Client: My target is a Cupin 2 conserved barrel domain-containing protein from Maritalea: MRVKFDDLLEKLPGPATRKWPNGVWFAPAFNSDTLSVQLYTPKTGTYPTPPGVNIIYLAIRGRADVSISGVRHDMQIGDVVPVEADVPHEFVSFTSDFAVYVVFWRSLAQIKKREKAKAEAKRKAEENA

My starting antibody Fv is: VH: EVQLQQSGTVLARPGASVKMSCKASGYTFTSYFPHWVKQRPGQGLEWIGTINPDNGFASYNQKFKGKAKLTAVTSASTAYMEVSSLTNEDSAVYYCTRSSVETDFEFDYWGQGTSVTVSS VL: DVLMTQTPLSLPVSLGDQASISCRSSQSLDDFDEDNVLEWYLQKPGQSPKLLIYKTSNRASGVPDRFSGSGSGTDFTLKISRVEAEDLGVYYCFQYYWGGTFGGGTKLEIK

Backbone model:
Amino acid sequence: MRVKFDDLLEKLPGPATRKWPNGVWFAPAFNSDTLSVQLYTPKTGTYPTPPGVNIIYLAIRGRADVSISGVRHDMQIGDVVPVEADVPHEFVSFTSDFAVYVVFWRSLAQIKKREKAKAEAKRKAEENA
Amino acid sequence: EVQLQQSGTVLARPGASVKMSCKASGYTFTSYFPHWVKQRPGQGLEWIGTINPDNGFASYNQKFKGKAKLTAVTSASTAYMEVSSLTNEDSAVYYCTRSSVETDFEFDYWGQGTSVTVSS
Amino acid sequence: DVLMTQTPLSLPVSLGDQASISCRSSQSLDDFDEDNVLEWYLQKPGQSPKLLIYKTSNRASGVPDRFSGSGSGTDFTLKISRVEAEDLGVYYCFQYYWGGTFGGGTKLEIK
């Protein structure tokens, strides 16, 4: 299976939602229960990070500055920037053509919390049947 | 009482455009995103797109980019959709619906549908 | 695009039977922030669609408790514990993980 960069670009932006009233400027390349890969082309601000999620940014086009815990880092094509779960970060400047793949997955704590919630939901469904 | 009142049946010729309306009442128009859904005769539902009525930002299912154009007039509590370059494949019932800006999707109220028939 | 495959396409039942409708997505619908980005709709003949289930398992206002939704990841199920005449029509699942996609529909009809 192969997901083409240009095909992902053509899907942007996604629809306006509660979190992104000006549309969604990231598109899924791959999504599973454990790991996600998205193409992100920032337009206005922070990429909202889900709680309890580890992130790796892979710069593929353009340039950006990213602030991680208040420390500013330059990002160029080919750069890899990991961000641990719940660490504050923001793309503080970027070229108009900036594009980055975002790889993210749940922390161990979040996996355990989610497995507990799934077991509880299944128990409730069986009681109501 | 929440209502989404859609404009009436359209008979159109190939190559023409049609603009249909969805007038909202009984709720704060800008607290919801209007959405449009297509249903061809005897077939299923297809999501077309949505518009943020506060700022006019519209986004579309890729299948409908260039085919549909969404607009909204907040002072009239009305969403519009224009479907252009009509072909037989555009003959369908078009529904408007809404999603809350607070809950994402959850299409809780639907218009009655606008029937569009494209024939030579 | 996220594709939604519903089975069966047609589900003949007798009144009072249990009914089960399956929906499978081409990729996981876990958005890592808000789980359960799947909904169920019913369209009765000659009517607009109506929301039945949101976030996989929550019943919309006014929906009887004989309707239940479940599932996660790529596999989702709508169950009707005891079919009544008012439940007949076409059922659609809907994902909004990215964009929005309806399933192809399942027609619940009298055997």

How does it sit?

Consultant: All structures and binding outcomes here are computational estimates, not measurements. Numbering is sequential along each chain; H: and L: mark the heavy and light chains, and target residues have no prefix.

The heavy chain covers the target loop from P13 to W25, with H:F33 against A16, T17 and P21, and H:D104 pairing with R18. L:F32 nestles among P50, F104 and their neighbours, while L:D30 forms salt bridges with R106 and R114.

Client: Should the H:T50S variant bind worse than the start?

Consultant: No, it is predicted to bind better, and becomes the current lead. Losing a methyl group loosens this CDR-H2 residue's contact with P15, while H:S59 gains a hydrogen bond to the P13 backbone. The smaller side chain may let the target loop settle differently.

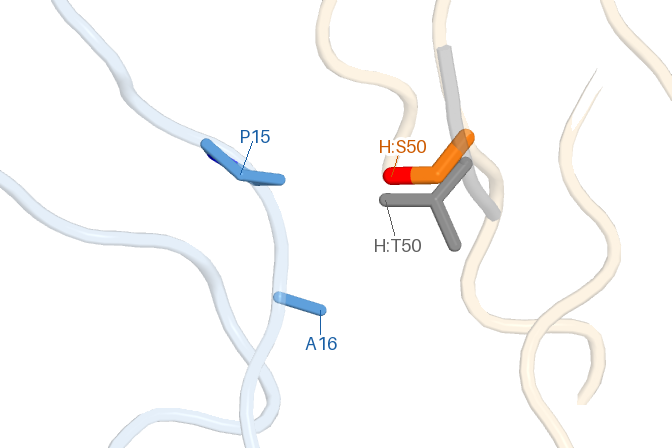
H:T50S beside P15 and A16, with the old side chain gray, the new one orange and target residues blue. Throughout, dashed lines are the polar contacts of just the one model drawn; only those that persist from model to model count as bonds in the text.

Client: Characterise the outcome of adding H:F57V/L:W98F.

Consultant: Predicted binding improves, so both changes carry forward. Valine in CDR-H2 gives up N22 and G23 and only grazes P13. In CDR-L3, phenylalanine trades tryptophan's broad contact, including K11, V24 and F26, for just P28 and N31. H:S59 gains packing against G14, but the contacts do not readily explain the improvement.

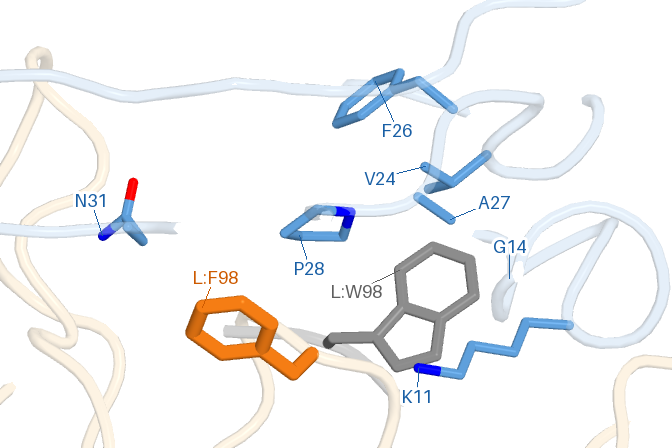
L:W98F with K11, G14, V24, F26, A27, P28 and N31.

Client: What does H:F105Y/L:Y96F/L:Y97F do to binding?

Consultant: It greatly weakens predicted binding. With an added hydroxyl, H:Y105 in CDR-H3 leaves P15; without one, L:F97 loses the hydrogen bond to Q38, though it reaches P28. Light position 96 has no lasting contact either way. A polar group may be unwelcome beside P15, but this step cannot separate the changes.

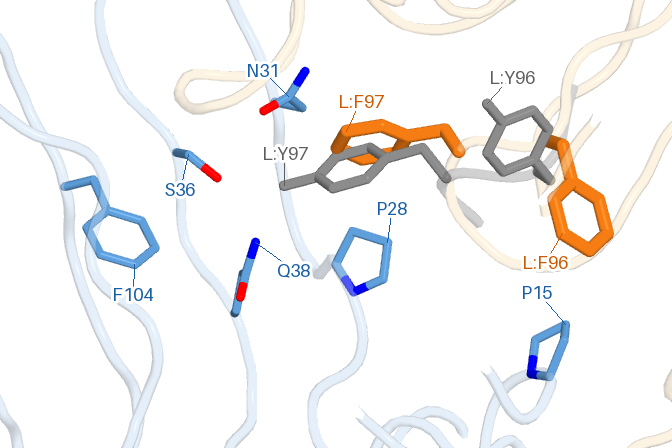
L:Y97F and L:Y96F with P15, P28, N31 and Q38.

Client: Explain what H:V57F/L:D33Y/L:Y97F does.

Consultant: It enhances modelled binding and becomes the current lead. The restored H:F57 covers P13, A16, N22, G23 and W25. In CDR-L1, tyrosine exchanges a salt bridge with K19 for packing against K19, W20, T49 and P50, plus a hydrogen bond to the P48 backbone. L:F97 again trades Q38 for P28. Rings plausibly suit these proline-rich surfaces, although no single change can take the credit.

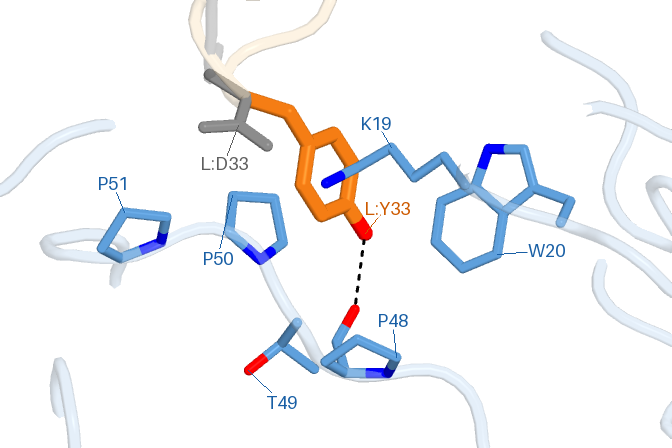
L:D33Y with K19, W20 and P48 through P51.

Client: Is H:V101E/L:G99I predicted to improve on the current lead?

Consultant: No, it is a step backward. H:E101 in CDR-H3 gains a backbone hydrogen bond to R18, and L:I99 rests against P15, both previously glancing contacts. However, H:K65 and H:D104 lose their bonds to the backbones of L12 and R18, so the new contacts may displace better ones.

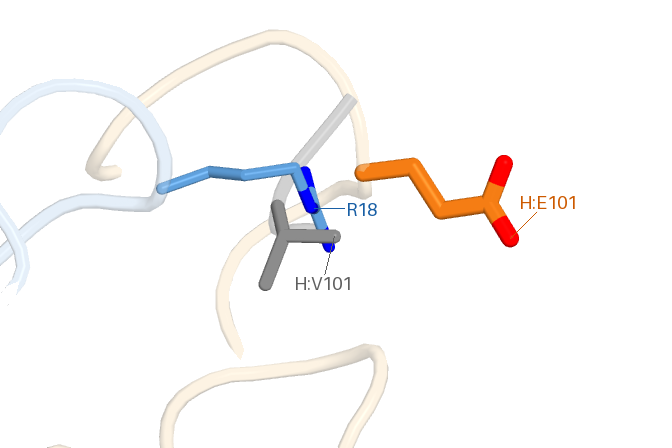
H:V101E near R18, with the old binder laid onto the new pose.

Client: Does H:F33I/H:S59V/H:V101E make the association less stable?

Consultant: Yes, it is predicted to be far less stable. In CDR-H1, isoleucine only brushes A16, where the ring covered A16 and T17. H:V59 lacks the hydroxyl that bonded to P13. Glutamate, like the valine before it, hardly reaches R18, so its charge seems to offer little compensation.

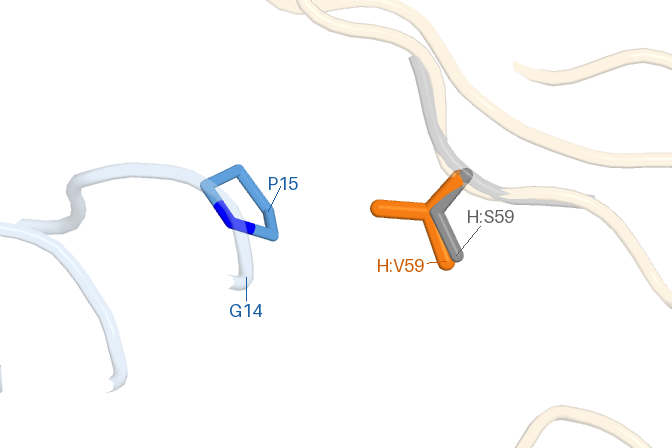
H:S59V near G14 and P15, with the old binder laid onto the new pose.

Client: Should L:F32L/L:D35G/L:G99D bind worse than the current lead?

Consultant: Yes, it is expected to be far worse. Leucine keeps P50 and F104 but loses T34, L35, S36 and R106, while glycine removes a salt bridge to R18. L:D99, like the original glycine, only skims P15. The reduced CDR-L1 contact is a plausible cause.

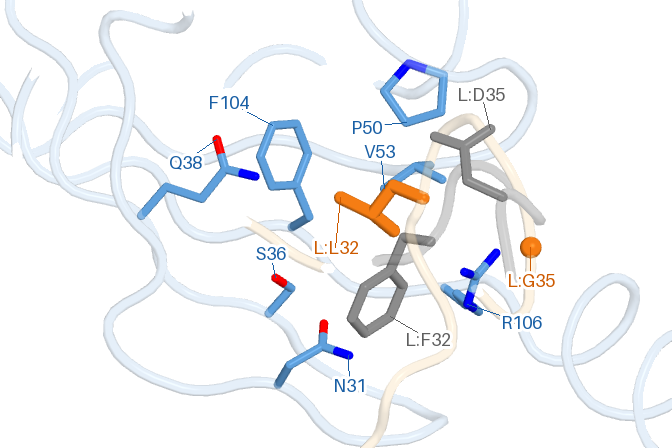
L:F32L and L:D35G with S36, P50, F104 and R106.

Client: How would you characterise H:S59V/H:V101E?

Consultant: Predicted binding is severely impaired, even with H:F33 intact. Valine lies along P13, G14 and P15 but cannot make serine's hydrogen bond, and H:E101 again forms no salt bridge with R18.

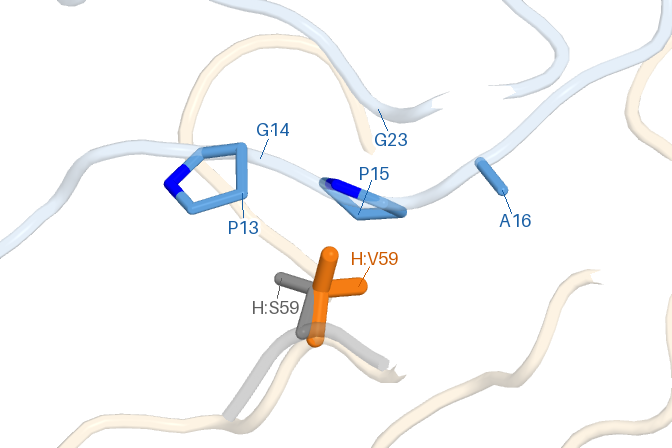
H:S59V with P13 through A16 and G23.

Client: What does H:F33I/L:E34D do?

Consultant: It weakens computed binding sharply. The shorter L:D34 keeps the salt bridge to R114, whereas H:I33 loses most of the packing at A16 and T17, and H:F57 slips off A16 and G23. That suggests trouble on the heavy side.

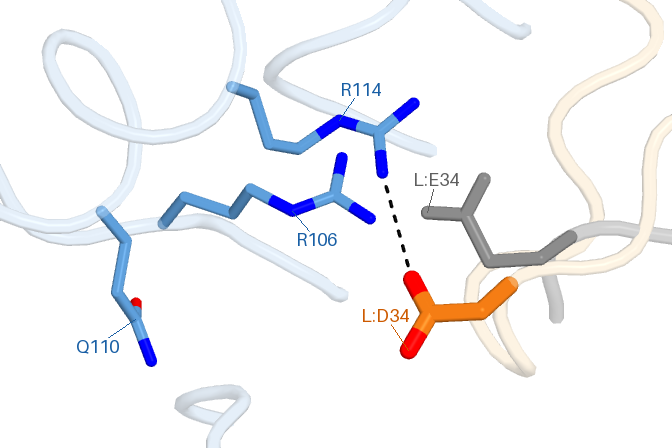
L:E34D with R106, Q110 and R114.

Client: Explain the effect of H:F33I/L:Y96F.

Consultant: It greatly impairs predicted binding. L:F96 gains contact with P15, but isoleucine again fails to cover A16 and T17, and H:D104 loses its salt bridge and hydrogen bond with R18. Those losses appear to outweigh the gain.

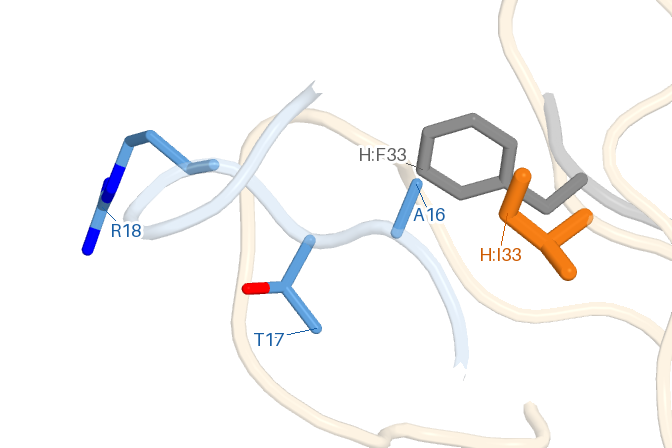
H:F33I with A16, T17 and R18.

Client: Is H:F33I alone predicted to be an improvement?

Consultant: No, it is plainly worse. Isoleucine holds no stable target contact, and H:F57, H:K65 and H:D104 each lose an interaction. With the change isolated, I infer that the flat ring against A16 and T17 helps seat the whole loop.

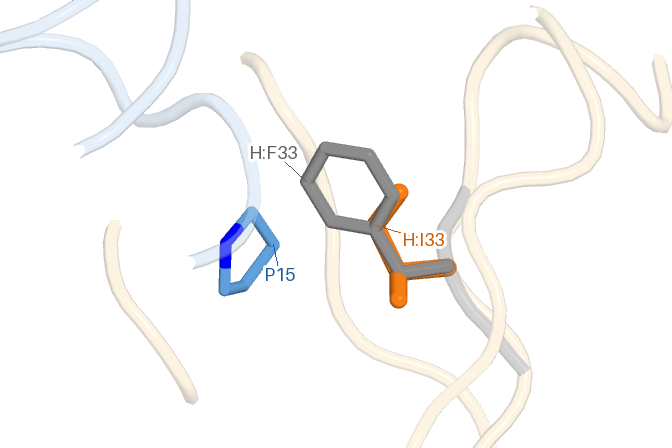
H:F33I with P15, the old binder laid onto the new pose.

Client: Does H:F33I/H:V101L/L:D30V destabilise the association?

Consultant: Yes, the modelled association is much less stable. H:L101 reaches T17, but the H:F33 ring is gone. L:V30 keeps its backbone bond to N31 and removes a like-charge pairing with target D33, yet sacrifices the salt bridges to R106 and R114, probably a poor trade.

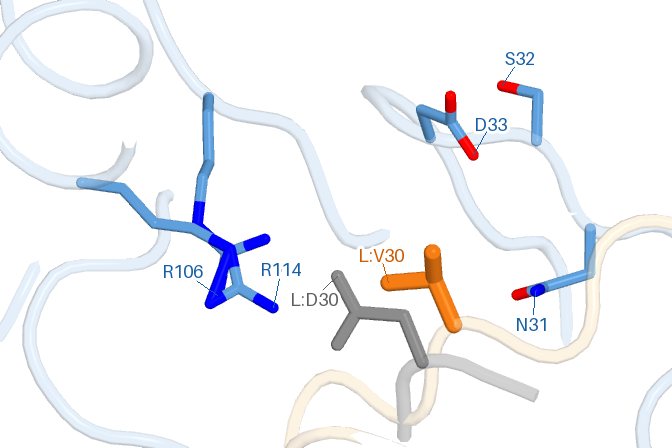
L:D30V with target N31, S32, D33, R106 and R114.

Client: Should H:S59V/L:E34D bind worse than the current lead?

Consultant: Yes, far worse in the predictions. The hydrogen bond to P13 disappears again, and this time the shorter acid also loses R114, suggesting that aspartate's reach is marginal there.

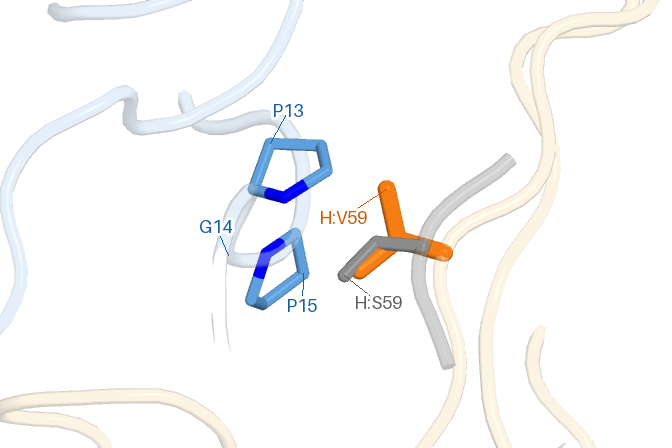
H:S59V with P13, G14 and P15.

Client: Characterise H:S59V by itself.

Consultant: Predicted binding is severely impaired, so this change alone suffices for a large loss. Valine still touches P13 through P15, but the hydrogen bond goes, H:F57 loses A16 and G23, and H:K65 loses L12. A branched, nonpolar side chain seems ill suited to this exposed backbone.

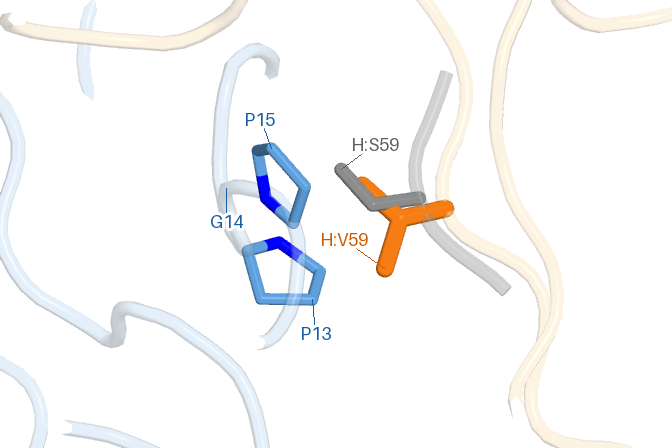
H:S59V beside P13, G14 and P15.

Client: What does H:V101Q/L:D35E do to binding?

Consultant: It weakens predicted binding. Glutamine, like valine, only grazes R18, while the longer L:E35 keeps the R18 salt bridge and adds one to K19. The contacts do not explain this decline.

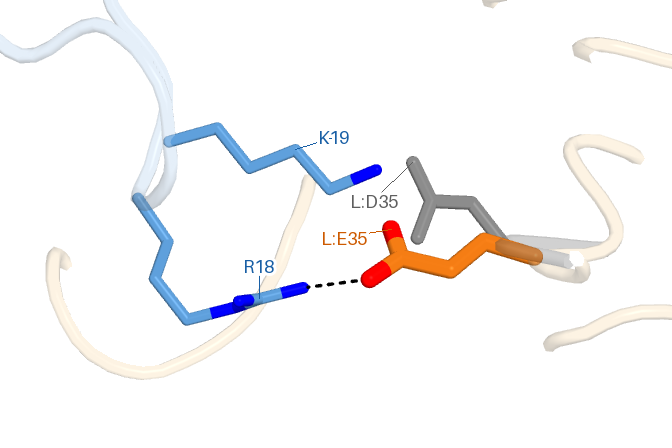
L:D35E with R18 and K19.

Client: Which design is best overall?

Consultant: The one from step four, predicted to bind far better than the start, with a confidently modelled interface. It carries H:T50S/L:D33Y/L:Y97F/L:W98F, with H:F57 restored: VH: EVQLQQSGTVLARPGASVKMSCKASGYTFTSYFPHWVKQRPGQGLEWIGSINPDNGFASYNQKFKGKAKLTAVTSASTAYMEVSSLTNEDSAVYYCTRSSVETDFEFDYWGQGTSVTVSS VL: DVLMTQTPLSLPVSLGDQASISCRSSQSLDDFYEDNVLEWYLQKPGQSPKLLIYKTSNRASGVPDRFSGSGSGTDFTLKISRVEAEDLGVYYCFQYFFGGTFGGGTKLEIK

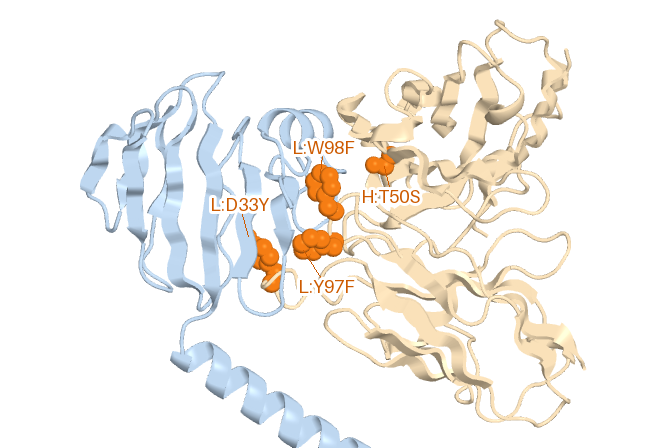
The final complex, target pale blue and binder pale orange, with side chains that differ from the start as orange spheres.

Client: What does this target want from a binder?

Consultant: The predictions favor a close fit along P13 to R18. Single changes support a small serine at H:S50, a hydrogen-bonding hydroxyl at H:S59 and an aromatic ring at H:F33.

Grouped changes suggest, less firmly, rings at L:F32 and L:Y33 around P50, phenylalanine at H:F105 against P15, and acids at L:D30 and L:D35 facing the arginines. L:F97 and L:F98 fit beside P28, and the leading model has H:D104 holding R18 and H:K65 bonding to the E10 and L12 backbones.

Avoid H:S59V and H:F33I, and be wary of trimming CDR-L1 side chains or replacing H:V101, although those were only tried in combinations. Extra contacts or salt bridges alone do not guarantee better predicted binding.